Engineer: The target is a YceI-like domain-containing protein from Hymenobacter.

Target sequence: MQYLQQVATVKVRGQSELQGIVLASGAKWELLRSIPVDYVVDGLVFVNQKYLLKKTRGEDEEFAEKILRLKMVSFENRQQFDLDSTPNLFTQLQQQEKLVQLTLHDDSVNFIGQIVQVNRQSFRCRLLGVKAEWLQEVNIKYAEVRTIGLATDYVLSLQLVIDSEDSLT

Starting minibinder: METKEELKKKIEETAEKLRKAEEKWDRVAAAVEESGEITYSDLGREEQPGSGSLYHLHLHILRYRRKLQRLIAKYLAA

A model of the two together, with the target as the first chain:
């Protein structure tokens, strides 16, 4: 459990590095509170252990951590996700009915959608467009998923549009 | 405590990562302008942009620019 409750940079195979507060580590997934830029926390990110190369911590991470503690950001994990079983994790995400942000292959492949079915080696995801319009369902193998974003400002903003349109019908 | 030579290497590595991220952003943005929306297809054949791709790439570009700024400042002070 390297760097638990600390800011770290996570190197992911074939992708840009991620920065966040290490909240939990399991056999299949690493969970961080995301720090996408500067000293801003924004949602959660799950990193597939299959693609996690290493975690590093140096002067930049220590300084970001200092600022976040001064901001009174919580470094504790209040989430109860199953990080040891990918189908169980995806079932939990499906049951919450929240939008997920999926990075597949590399940084240019980032889908947003809702998990609608969980299978043994894959899941079905109903994709969401840039203006919060529902698109087709696709089948995605767990092995293709590099990271999962949850409750970022971006997906929460799209969820507001969805909610507003549902109340109008 | 980093030497100028160590900092120069980090600057070069970060600048190359930034260039690659900007190149990817440009390709995805051009595809969106041409089609009028991001295309979607079955996964597992070719890399496909998603509705989050431009935002995701933008955040990485911004982060690399910030890192580059910090490294250059350290280099000039070393």

Analyst: All structures and binding outcomes here are computed predictions, not experimental measurements.

Engineer: Take isoleucine in place of the binder's Gly44 and glutamine in place of Leu57. Gly44 grazes the target's His105 and Glu144, while Leu57 rests on its Asp107. Is the pair deleterious?

Analyst: Yes, predicted binding falls sharply. Ile44 packs against the target's Leu104, Phe111 and Ile140, but Gln57 only skims Asp107, which loses its hydrogen bond with the binder's His56. Either substitution could be responsible.

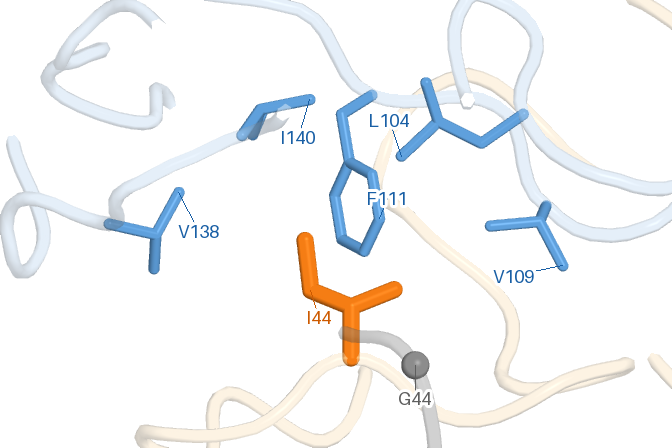
Isoleucine (orange) in place of Gly44 (gray, old binder overlaid on the new pose), near target Leu104, Phe111 and Ile140 (blue). These views use one predicted model apiece and draw its polar contacts as dashes; the text follows the consensus of the predictions, so the two can differ.

Engineer: Would arginine in place of Lys17, serine in place of Gly52 and threonine in place of His60 make the binder better? The originals respectively form a salt bridge with the target's Glu17, bond to its Asn110 backbone and touch its Ser16.

Analyst: Probably not; it looks much worse. Ser52 and Thr60 add hydrogen bonds, but the salt bridge disappears and the binder's His56 leaves Asp107. Those losses may outweigh the gains.

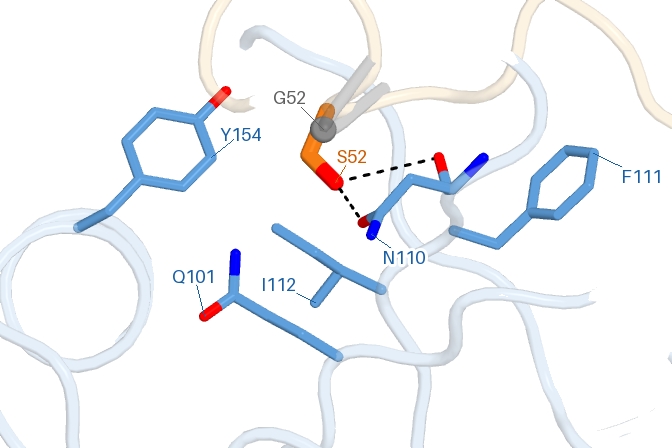
Serine in place of Gly52, near target Asn110, Ile112 and Tyr154.

Engineer: Is threonine in place of Pro49 an upgrade? This loop proline barely reaches the target's Ser108 and Phe111.

Analyst: Yes, a predicted upgrade, and it is carried forward. Thr49 makes equally little contact, but the binder's Gln48 now packs on the target's Val109. Removing proline's backbone constraint may let the loop settle.

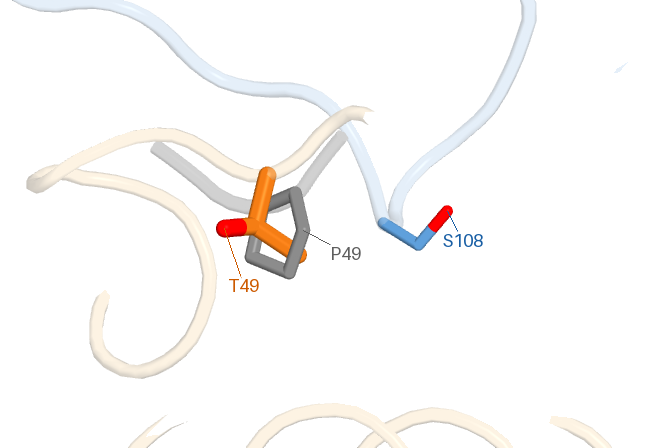
Threonine in place of Pro49, near target Ser108.

Engineer: Classify the mutant with isoleucine in place of Val32, asparagine in place of Ser35 and glutamine in place of Leu62. Only Leu62, in the second helix, steadily touches the target, at Val37.

Analyst: Affinity-enhancing in the prediction, so all three join Thr49 in the best design so far. Gln62 still meets Val37, the other two remain out of contact, and the binder's Glu37 gains a hydrogen bond to the target's Val130 backbone. No single substitution can be credited.

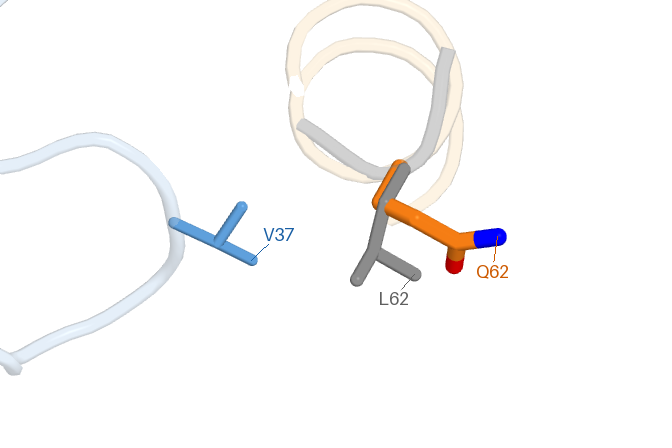
Glutamine in place of Leu62, beside target Val37.

Engineer: Would threonine in place of Ser53 be worth keeping? This helix serine hydrogen-bonds to the target's backbone at Ser108 and Asn110.

Analyst: No, predicted binding declines. The hydroxyl keeps its bonds, but the backbone-to-backbone bond with Asn110 goes, as does the binder's Glu37 bond to Val130. The extra methyl, lying against Ser108, may nudge the binder out of position.

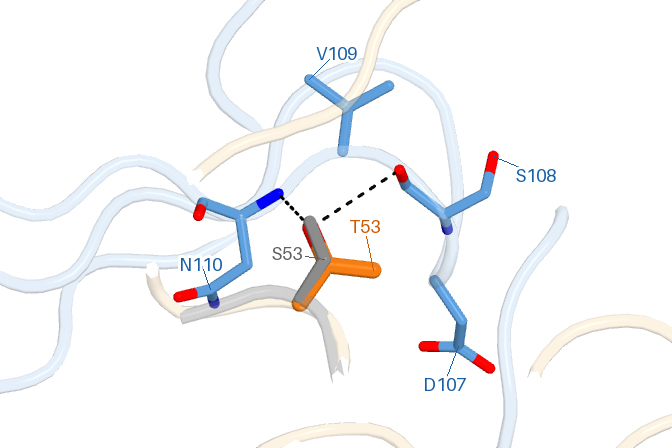
Threonine in place of Ser53, near target Ser108 and Asn110.

Engineer: Should leucine in place of Ser51 be avoided? This loop serine bonds to the target's Leu128 backbone and nestles against Gly129 and Val130.

Analyst: Yes, modelled binding drops steeply. Leucine keeps the packing but has no hydroxyl for the hydrogen bond, which probably anchors the loop.

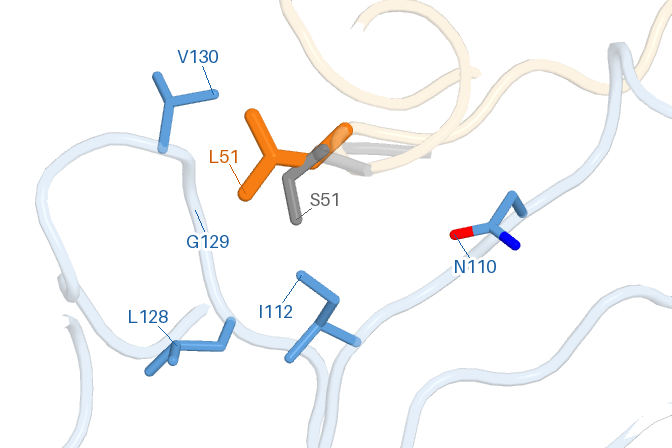
Leucine in place of Ser51, near target Leu128, Gly129 and Val130.

Engineer: Is serine in place of Leu57, which leans on the target's Asp107, deleterious?

Analyst: Yes, it is predicted to weaken binding. Serine hardly reaches Asp107, and the binder's Glu37 and Ile38 lose contacts too. Glutamine also made little contact here, so leucine's nonpolar bulk seems useful even beside an acid.

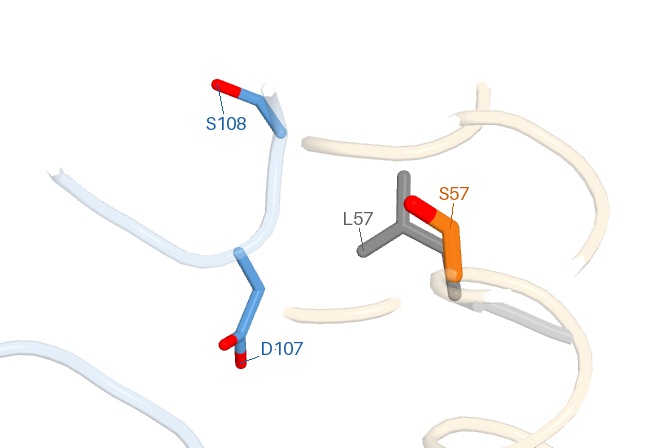
Serine in place of Leu57, near target Asp107 and Ser108.

Engineer: Would aspartate in place of Glu37, lysine in place of Thr39 and alanine in place of Gly50 improve the binder? Glu37 lies against the target's Gly129 and bonds to Val130. The other two brush its Phe111, and Gly50 also Asn110.

Analyst: Probably not; it looks far worse. Asp37 and Lys39 hold no steady contact, and the binder's Ile38 leaves the target's Leu127 and Leu135. Aspartate may be too short, though the other substitutions could contribute.

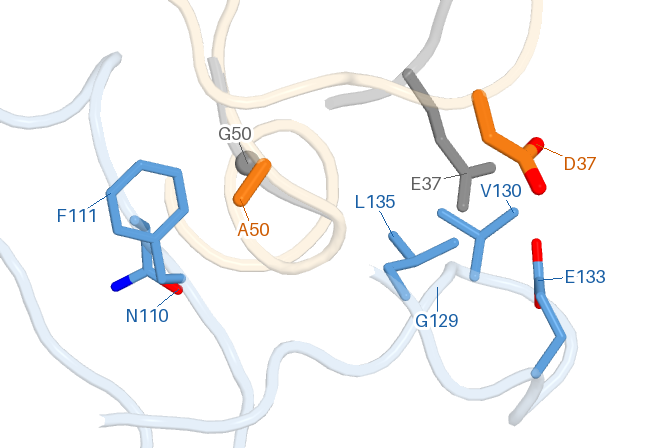
Aspartate in place of Glu37 and alanine in place of Gly50, near target Asn110, Phe111 and Val130.

Engineer: Is phenylalanine in place of Val28, with lysine in place of Arg45, an upgrade? The old residues rest on the target's Ser108 and His105, respectively.

Analyst: No, a large predicted downgrade. Phe28 still meets Ser108, but Lys45 only grazes His105, and the salt bridge to the target's Glu17 breaks. The bulky ring might shift the binder, or arginine's flat tip might be missed.

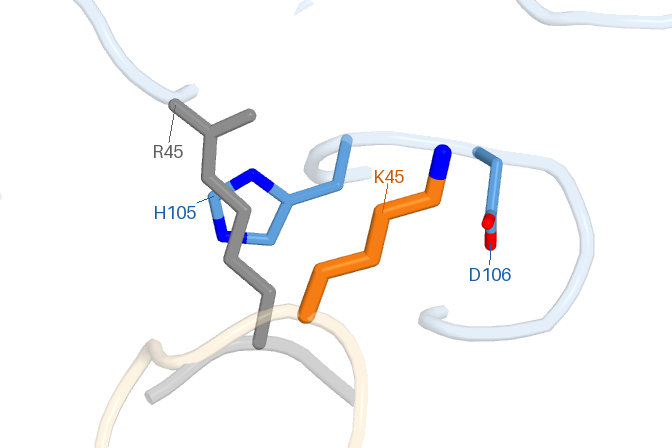
Lysine in place of Arg45, near target His105 and Asp106.

Engineer: How would you classify asparagine alone in place of Gly50, which skims the target's Asn110 and Phe111?

Analyst: Strongly affinity-reducing, as computed. Asn50 bonds to the Asn110 backbone and packs on Phe111, yet the binder's Ile38, Tyr40 and Gln48 each lose a contact. Glycine may permit a loop shape that side chains disturb, which also fits the alanine mutant.

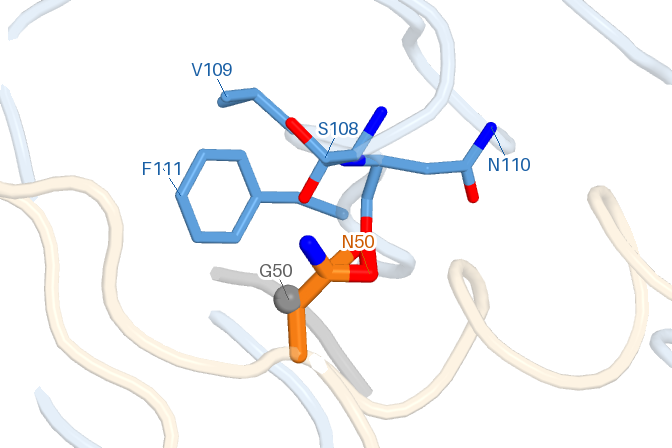
Asparagine in place of Gly50, near target Asn110 and Phe111.

Engineer: Would valine in place of Ser53, glutamine in place of Lys67 and threonine in place of Lys74 be worth adopting? Ser53 bonds to the target's backbone, while Lys67 pairs with its Glu17, and Lys74 with Glu59 and Asp60.

Analyst: No, predicted binding declines greatly, and the modelled arrangement is too uncertain to read contacts from. Removing a hydroxyl and two positive charges together plausibly costs too many polar anchors.

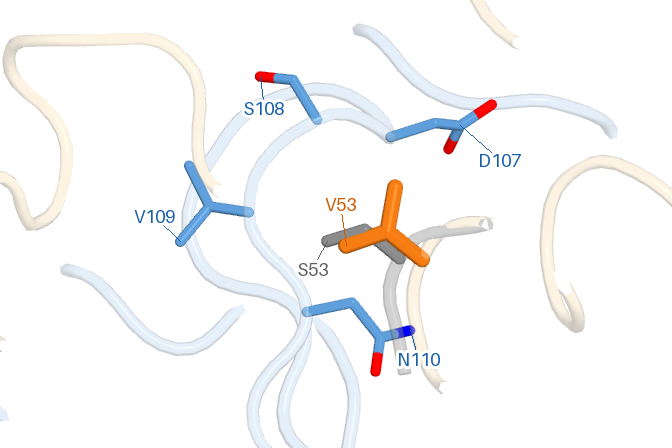
Valine in place of Ser53, with target Ser108 and Asn110.

Engineer: Should tryptophan in place of Arg66 be avoided? This helix arginine forms a salt bridge with the target's Asp38.

Analyst: Yes, expected binding drops. The ring packs on the target's Tyr39 instead, which apparently cannot make up for the lost charge pair.

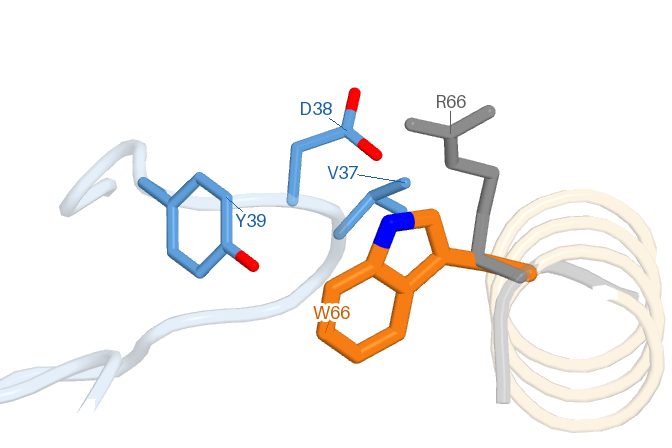
Tryptophan in place of Arg66, near target Asp38 and Tyr39.

Engineer: Is asparagine in place of Tyr40, with phenylalanine in place of Ser51, deleterious? Tyr40 covers the target's Phe111, Val138 and Ile140 and bonds to its Asn139 backbone; Ser51 bonds to its Leu128.

Analyst: Yes, severely so in the prediction. Asn40 scarcely touches the target, while Phe51 adds packing but, like leucine, loses the hydrogen bond. Both losses probably matter.

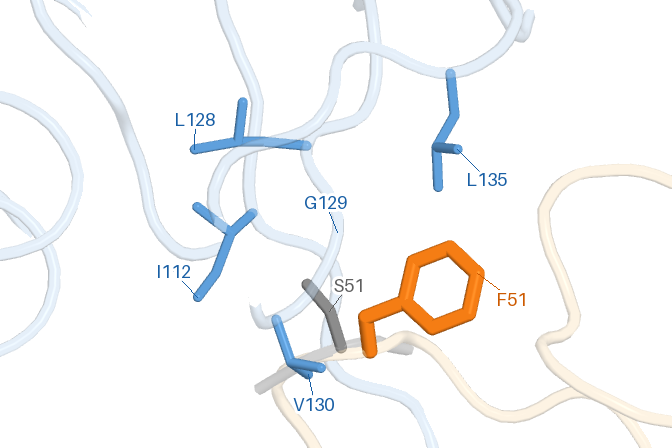
Phenylalanine in place of Ser51, near target Leu128, Val130 and Leu135.

Engineer: Would glycine in place of Val28, glutamate in place of Arg45 and histidine in place of Gln62 make a better binder? The current residues touch the target's Ser108, His105 and Val37, respectively.

Analyst: Probably not; it looks considerably worse. His62 keeps Val37 and adds a hydrogen bond to the target's Asp38, but positions 28 and 45 lose contact. Glycine may also loosen the first helix, and glutamate may suit this acidic surface poorly.

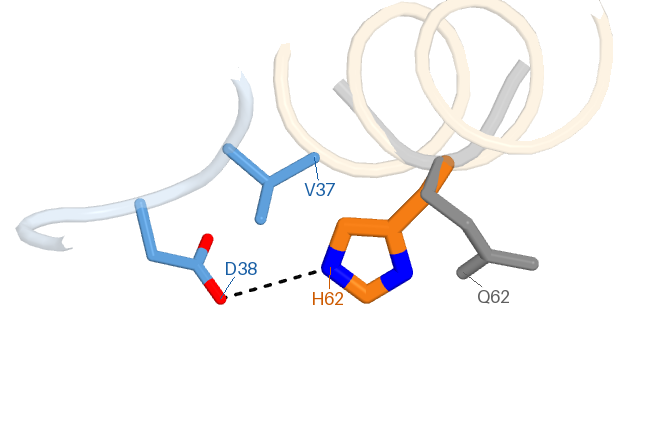
Histidine in place of Gln62, near target Val37 and Asp38.

Engineer: Is proline in place of Asp42, with asparagine in place of Arg63, an upgrade? Asp42 just brushes the target's Asn139, and Arg63 bonds to its Glu17 backbone.

Analyst: Yes, a predicted upgrade, and both stay. Pro42 makes no steady contact, while Asn63 gives up that bond and packs on the target's Val37. Proline might steady the loop, but the contacts don't clearly explain the gain.

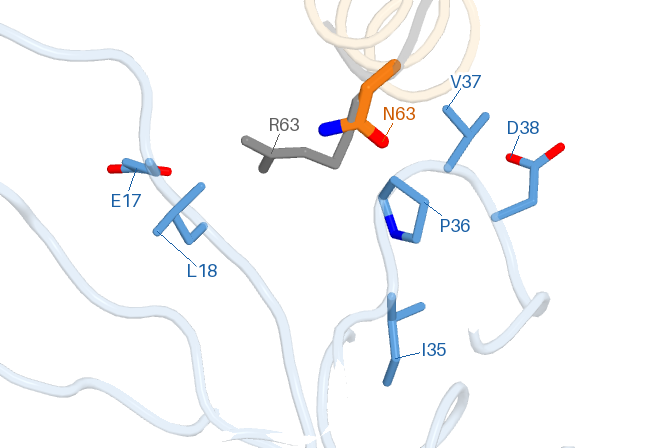
Asparagine in place of Arg63, near target Glu17 and Val37.

Engineer: Which design is best overall, and what does this target want?

Analyst: That last mutant, carrying Ile32, Asn35, Pro42, Thr49, Gln62 and Asn63. It has a confidently modelled interface and is predicted to bind far better than the start.

Final sequence: METKEELKKKIEETAEKLRKAEEKWDRVAAAIEENGEITYSPLGREEQTGSGSLYHLHLHIQNYRRKLQRLIAKYLAA

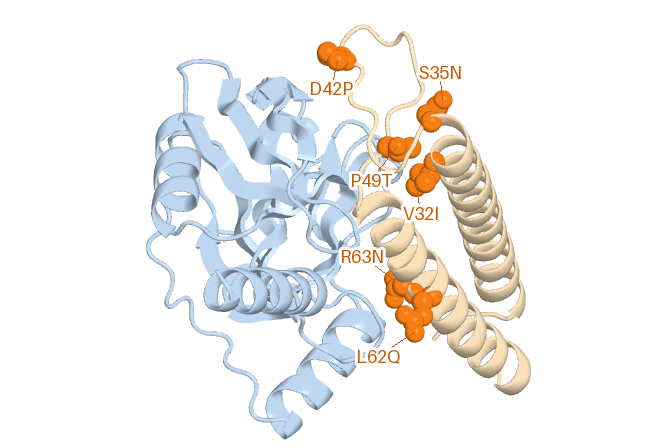
The final complex, with the target pale blue, the binder pale orange and side chains that differ from the start as orange spheres.

Analyst: The predictions favor small binder residues at the loop-to-helix junction: glycine at 50, and serines at 51 and 53 bonding to the target's backbone. They favor leucine at 57 against the target's Asp107 and arginine at 66 against its Asp38.

With less direct evidence, they support the binder's Glu37 reaching the target's Val130, Ile38 and Tyr40 covering hydrophobic strand residues, His56 bonding to Asp107, and Lys17, Lys67, Arg70 and Lys74 facing acidic side chains. They disfavor adding bulk at that junction or trading backbone hydrogen bonds there, or the Arg66 salt bridge, for extra packing.